The target is a bacterial CdiI immunity protein domain-containing protein, with the sequence: MTRDETVIGECLRTAVEGPFFPDGELHTLLGLFREELAAVLEAWPTFHDVETQRDAVNGTLNNLLNHPHAEWASWPRYISAAPEEVAAVYERWWSANARAD

The starting design is a 92-residue minibinder, with the sequence: RKYTKKERRLLNEFRHKLIEVKKKSGEYKDDREEAEHYFKAAKDFIDSKSVEELKDLKDSILFVTKAILEFLGEGDLFEEFKKELLKKLEEN

Here is the predicted structure of the unmutated complex.
Amino acid sequence: MTRDETVIGECLRTAVEGPFFPDGELHTLLGLFREELAAVLEAWPTFHDVETQRDAVNGTLNNLLNHPHAEWASWPRYISAAPEEVAAVYERWWSANARAD
Amino acid sequence: RKYTKKERRLLNEFRHKLIEVKKKSGEYKDDREEAEHYFKAAKDFIDSKSVEELKDLKDSILFVTKAILEFLGEGDLFEEFKKELLKKLEEN
Repeated sequence: MTRDETVIGECLRTAVEGPFFPDGELHTLLGLFREELAAVLEAWPTFHDVETQRDAVNGTLNNLLNHPHAEWASWPRYISAAPEEVAAVYERWWSANARAD
Repeated sequence: RKYTKKERRLLNEFRHKLIEVKKKSGEYKDDREEAEHYFKAAKDFIDSKSVEELKDLKDSILFVTKAILEFLGEGDLFEEFKKELLKKLEEN
């Protein structure tokens, strides 16, 4: 996997397993249930349903960066890339993937 | 209930519109100015969409916008946004 794909995989795992999106908030924020996100993570960087994969990646990265969670101190325990690197990964990913219908 | 793929795409578009404001956060004078940009971005999003597109996303749109605006200390702007969204949904 590329570095960007490795970072995205860490972020997906963080969303599924970490403290950033409690069950009461995860679906409201991401539009997916935790089990749907876990299925995307398990198959990452591929998935049979490209649209669900895009939604999972966009929702995960966007919310980790932009939602006012109270878990910034936990970030290094889960994600090896600093928030600034994740923001750059998200922009590259968005340019390549999320505009494609 | 489970969102349709169209609803998830719309929620994701909304989230992306808001992160464009965050990318410029170092350019704002204070939290009030930043919150005003979030309000405008959220308002522009809902103005660009039909009632049918928005009706089943109301709770997500409100939750997301509330979290950001209240974090910035501008809950009055959230209440204004909420009134605008509910008015749009009720008029149609």

The site spans several target helices and their neighbouring loops. It includes an acidic region around E36, D49 and D55, a row of asparagines (N58, N62, N63 and N66), and an aromatic patch formed by Y90 and W94. Helix 1 of the binder runs across all of these. The binder's N-terminal loop lies by target H27 and F33, and its helix 3 rests against target T28, L29 and P68.

All structures and outcomes here are computed by a structure prediction model, and real binding may differ. Each design is made from the current lead, initially the starting sequence, and compared with it. Changes are always to the binder.

The first design changes R to E at position 8, in helix 1. The arginine lies against target G31 and L32, forms salt bridges with E36 and D55, and hydrogen bonds to T52. Once glutamate is introduced, the predicted interaction weakens sharply, and the binder can no longer be placed with confidence. The likely cause is charge reversal, which sets a carboxylate between acidic target side chains.

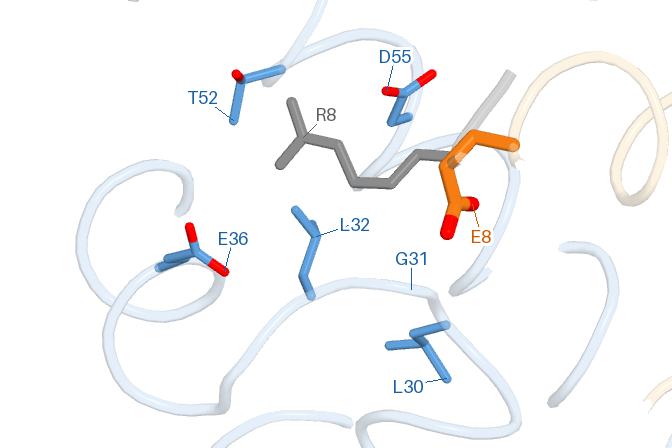
R to E at position 8, with the old side chain in gray, the new one in orange, and target residues including E36, T52 and D55 in blue. Each close-up shows one of several predicted models, with close polar atoms joined by dashes; only those that persist from model to model count as bonds in the text.

The next design changes L to V at position 18, where the helix 1 leucine only grazes target N66. This variant's predicted engagement with the target fades. Valine makes no consistent target contact, and the hydrogen bond from binder Y38 to target N66 disappears. A shorter, beta-branched side chain may support the helix and its packing less well.

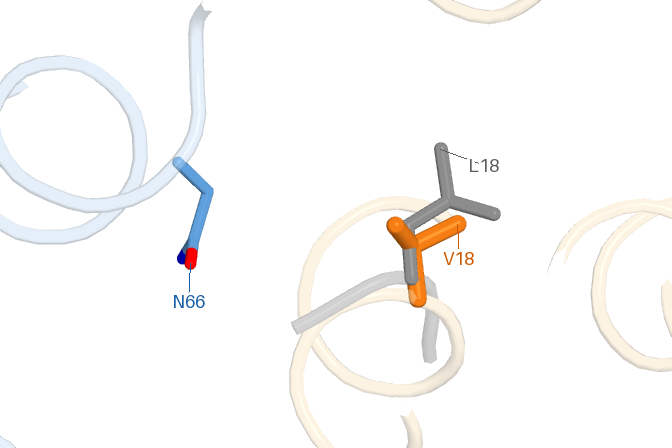
L to V at position 18, beside target N66.

H to I at position 16 replaces a helix 1 histidine that rests on target Y90 and W94 and hydrogen bonds to the latter. With this change, the binder is expected to bind less avidly. Isoleucine still touches W94 but loses the hydrogen bond and the contact with Y90, suggesting that a flat, polar ring suits this patch better than aliphatic bulk.

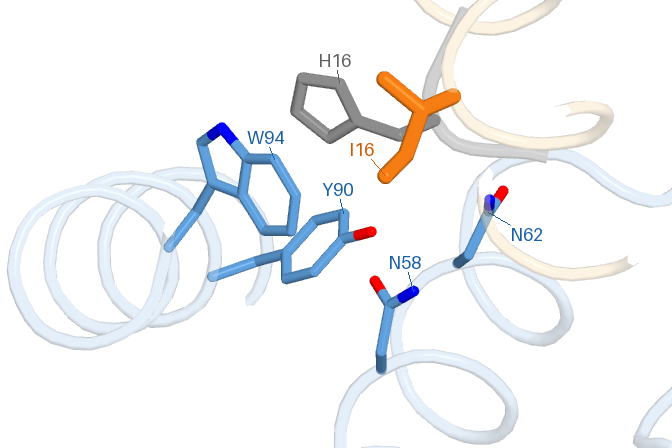
H to I at position 16, with target N58, N62, Y90 and W94.

L to Y at position 18 puts an aromatic ring in place of the leucine that skims target N66. The predicted effect on binding is negative. Tyrosine finds no stable partner, and binder I19 loses its contact with target N66. Since both a smaller and a larger residue fare worse, leucine probably matters through its fit within the binder.

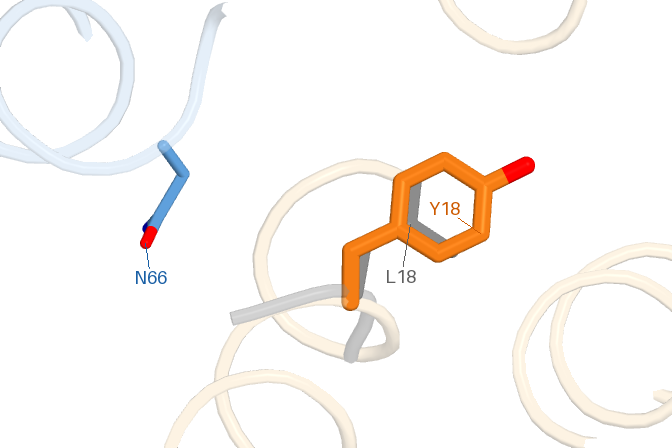
L to Y at position 18, beside target N66.

Further along helix 1, K to S at position 22 shortens a side chain that lies against target L65 and N66. Once serine is introduced, the modelled interaction weakens. Serine hydrogen bonds to N66, but this apparently does not repay the packing lost with lysine's long hydrocarbon stem.

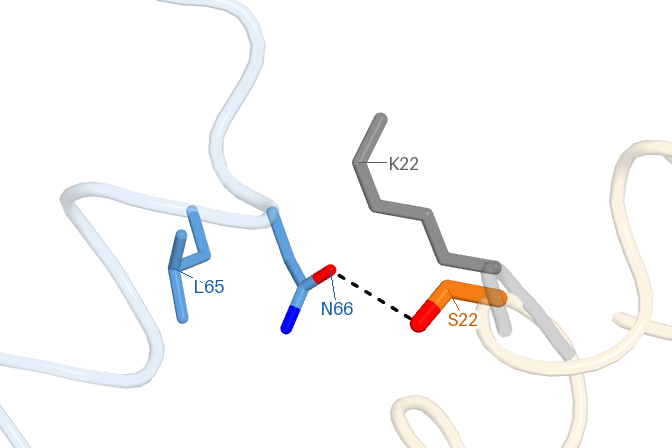
K to S at position 22, with target L65 and N66.

In helix 3, I to N at position 68 alters a residue that only brushes target N66 and P68. The variant's computed engagement falls steeply, and no reliable bound arrangement emerges. Such light contacts do not explain the loss. The isoleucine may instead belong to the binder's hydrophobic core, where a polar amide would be costly.

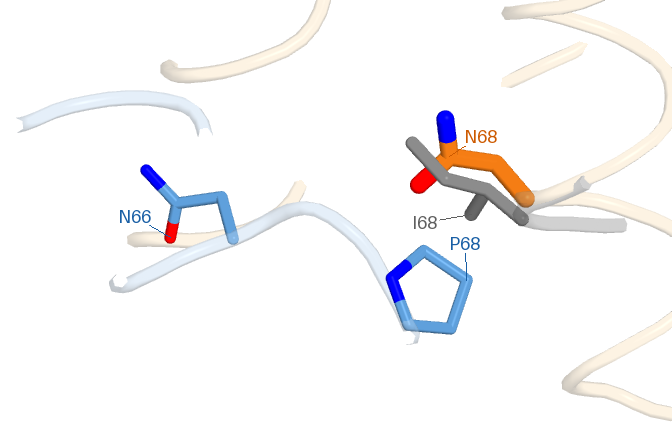
I to N at binder position 68, with target N66 and P68.

K to R at position 2 falls in the N-terminal loop, where lysine leans on target F33 and pairs with E36. With arginine, the binder is predicted to bind more avidly, and this design becomes the current lead. Arginine keeps those contacts, packs against target E36 and adds a salt bridge to E35. Its broad guanidinium group may span neighbouring carboxylates more readily than lysine's amine.

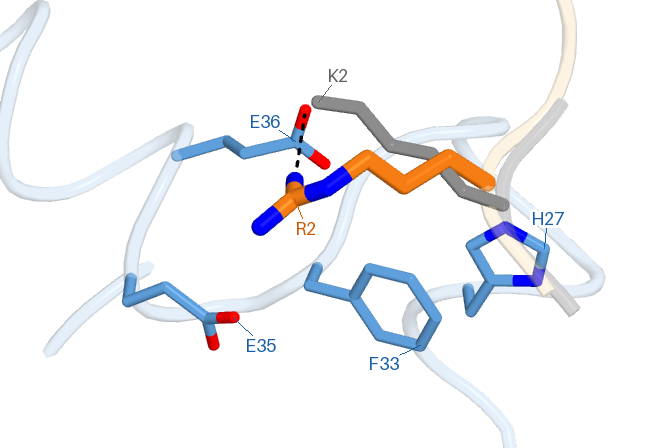
K to R at position 2, with target H27, F33, E35 and E36.

The following design combines K to R at position 22 with S to E at position 60. The lysine contacts target L65 and N66, while the helix 3 serine sits against target T28 and hydrogen bonds to its backbone. The predicted effect on binding is strongly negative, and the model cannot settle on a complex. Glutamate may be too large for serine's close approach, or arginine may fit poorly, but the two effects cannot be separated.

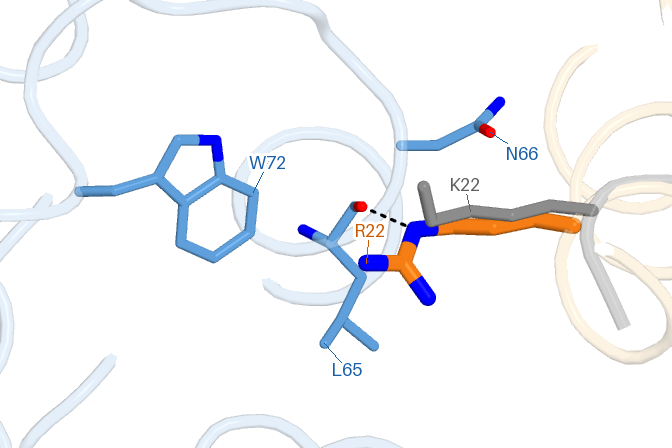
K to R at position 22, with target L65, N66 and W72.

R to Q at position 15 and I to S at position 19 come together in the middle of helix 1. The arginine lies on target N62 and hydrogen bonds to N62 and N63, while the isoleucine contacts target N62, L65, N66 and Y90. Once both changes are introduced, the predicted interaction strengthens greatly, and both pass into the current lead. Glutamine retains the hydrogen bond to N63 and the bond from its own backbone to N62, and also bonds to the backbone of target L29. Serine makes only light contact, while binder N12 and K22 gain bonds to the backbones of target D55 and L65, respectively. Smaller, neutral polar residues may let the helix seat better along the asparagines, though neither change can be credited alone.

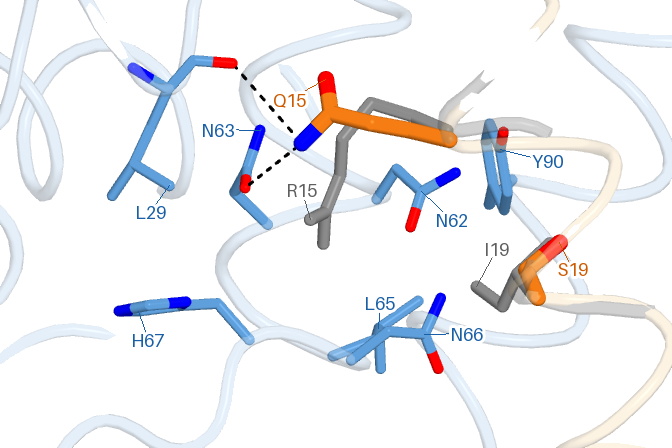
R to Q at position 15 and I to S at position 19, with target residues including L29, N62, N63, N66 and Y90.

R to P at position 9 removes a helix 1 arginine that sits near the like charge of target R54. This variant's predicted engagement fades markedly. Proline scarcely reaches target D55, and the bonds from binder N12 and K22 to the target backbone are lost. Lacking an amide hydrogen, proline probably distorts the helix, outweighing any relief from repulsion.

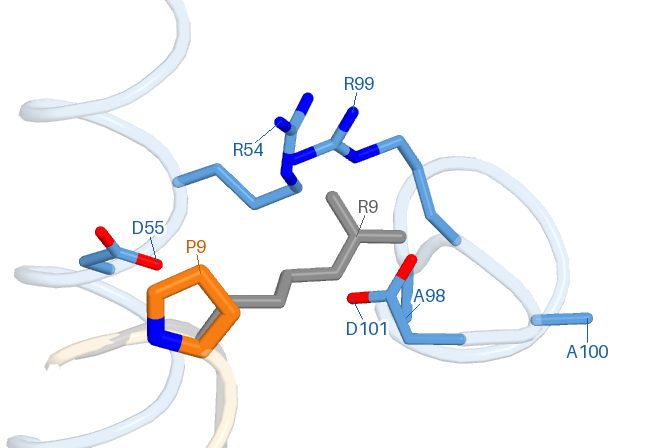
R to P at position 9, with target residues including R54, D55 and D101.

V to M at position 64 lengthens a helix 3 residue that hardly meets target L29. With methionine, the binder is expected to bind less avidly. The new side chain does pack against L29, but hydrogen bonds along helix 1 rearrange, and binder Q15 loses its bond to target N63. Added bulk here may shift the neighbouring interface.

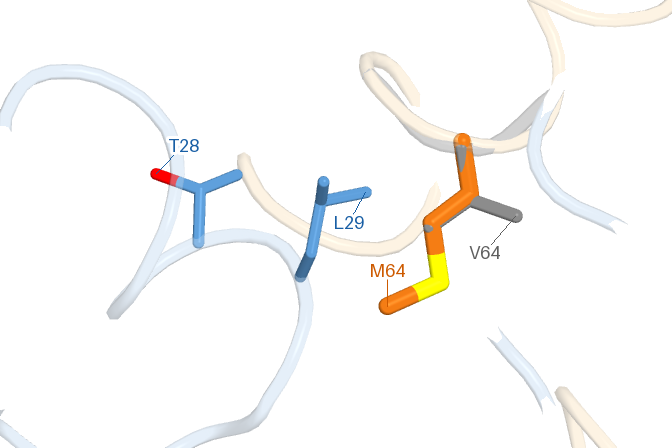
V to M at position 64, with target T28 and L29.

R to K at position 1 changes the terminal residue, which in the current lead makes only glancing contact with target H27 and F33. The predicted effect on binding is positive, and this design becomes the current lead. The lysine's backbone hydrogen bonds to H27. Arginine makes the same bond in the starting design, however, so the contacts do not clearly explain the preference.

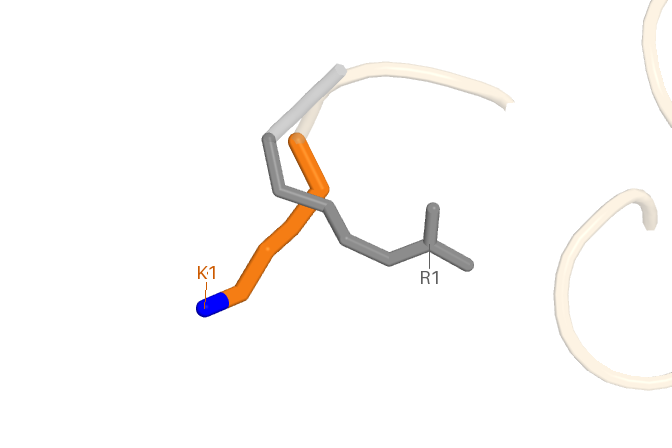
R to K at position 1, with no target residue near enough to be drawn.

Another design pairs Q to V at position 15 with K to M at position 22. The glutamine hydrogen bonds to target L29, N62 and N63, and the lysine bonds to the backbone of target L65 while resting on N66. Once these changes are introduced, the computed interaction weakens. Valine lies against N62 and keeps only the bond from its own backbone, while methionine touches N66 without bonding to L65. Losing polar side-chain tips is a plausible cause, though each change's share is unknown.

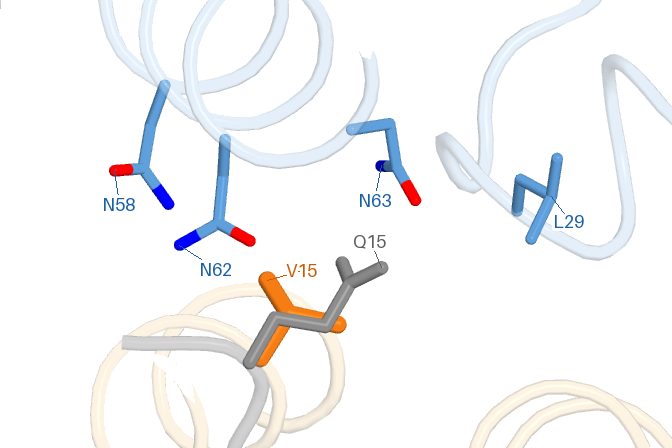
Q to V at position 15, with target L29, N58, N62 and N63.

L to H at position 11 and S to T at position 19 alter two helix 1 residues with faint contacts, the leucine to target T28 through G31 and the serine to target N62, N66, Y90 and E91. The variant's predicted engagement drops sharply. Histidine bonds to the backbone of target L29 and threonine to N62 and N66, but binder R8, K22 and S60 all lose bonds to the target backbone. One or both new residues may gain local contacts by displacing the wider interface.

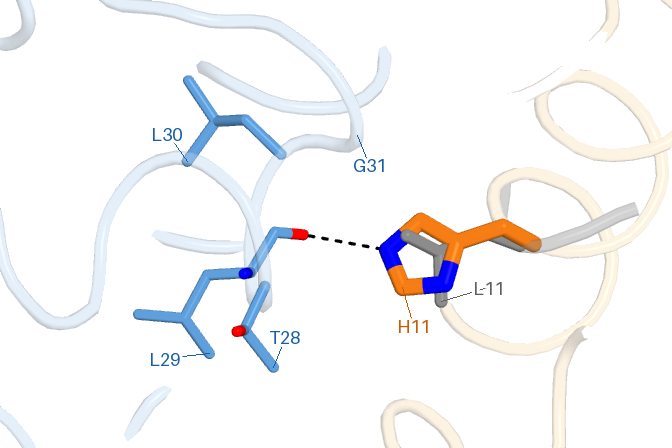
L to H at position 11, with target T28, L29, L30 and G31.

R to E at position 9 reverses the charge near target R54. In the current lead, this arginine also lies against target W94 and A98 and pairs with D101. With glutamate, the binder is predicted to bind less avidly. A salt bridge to target R99 replaces those contacts, and binder H16 loses a hydrogen bond to target E91. Arginine's packing and pairing seem to be worth more than the nearby repulsion costs.

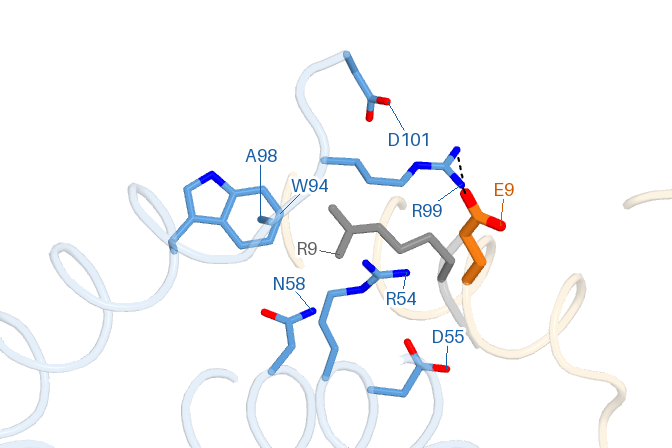
R to E at position 9, with target residues including R54, W94, R99 and D101.

Q to H at position 15 is combined with F to M at position 71. The glutamine bonds to target L29, N62 and N63, and the helix 3 phenylalanine rests on target P68. The modelled effect on binding is negative. Both new residues keep those partners, so local contacts offer little explanation. Elsewhere, binder R8 exchanges its bonds to target G31 and E36 for a salt bridge to D55, hinting at a shift that either change could cause.

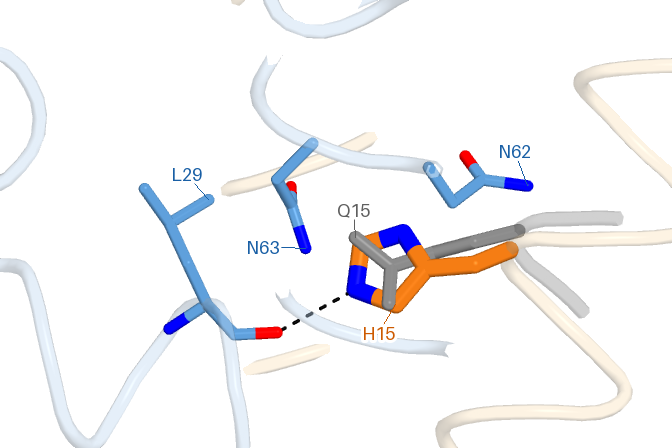
Q to H at position 15, with target L29, N62 and N63.

K to L at position 5, early in helix 1, replaces a lysine that pairs with target D49 and lies along E51. Once leucine is introduced, the predicted interaction weakens greatly. Leucine still contacts E51 but cannot form the salt bridge, and binder R8 again loses its bonds to target G31 and E36. A positive charge probably helps hold this end of the helix on the acidic surface.

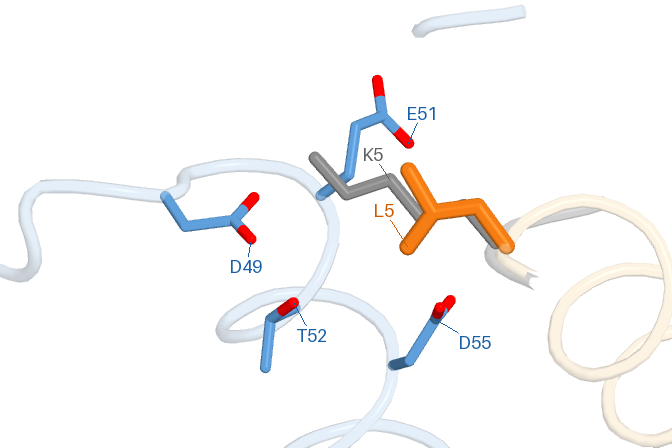
K to L at position 5, with target D49, E51, T52 and D55.

The best design of the series carries R to K at position 1, K to R at position 2, R to Q at position 15 and I to S at position 19. It has a confidently modelled interface and is predicted to bind far better than the starting design.

Its sequence is: KRYTKKERRLLNEFQHKLSEVKKKSGEYKDDREEAEHYFKAAKDFIDSKSVEELKDLKDSILFVTKAILEFLGEGDLFEEFKKELLKKLEEN

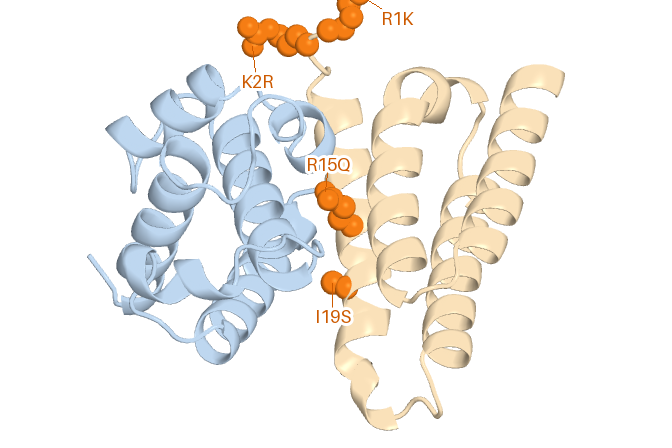
The whole final complex, with the target in pale blue, the binder in pale orange and the side chains that differ from the start as orange spheres.

Against this target, the predictions favor an interface carried mainly by binder helix 1, with positive charge toward the N-terminus. Binder R2 and R8 meet target E36, binder K5 meets target D49, and binder R9 meets target D101. Along the target's asparagines, they favor neutral polar side chains, with glutamine at binder position 15 and serine at 19 supported as a pair. Histidine at 16 suits the aromatic patch, and lysine at 22 supplies both packing length and a hydrogen bond donor. Binder Y3, N12, K23, S60, F63, A67 and F71 complete the interface, although none is varied alone.

The predictions disfavor removing or reversing the charges at binder positions 5, 8 and 9, placing proline at 9, and enlarging position 64. They also favor keeping binder L18 and I68, which hardly meet the target but probably support the fold. A new local contact appears to be a poor trade when it costs the hydrogen bonds and salt bridges that seat the rest of the binder.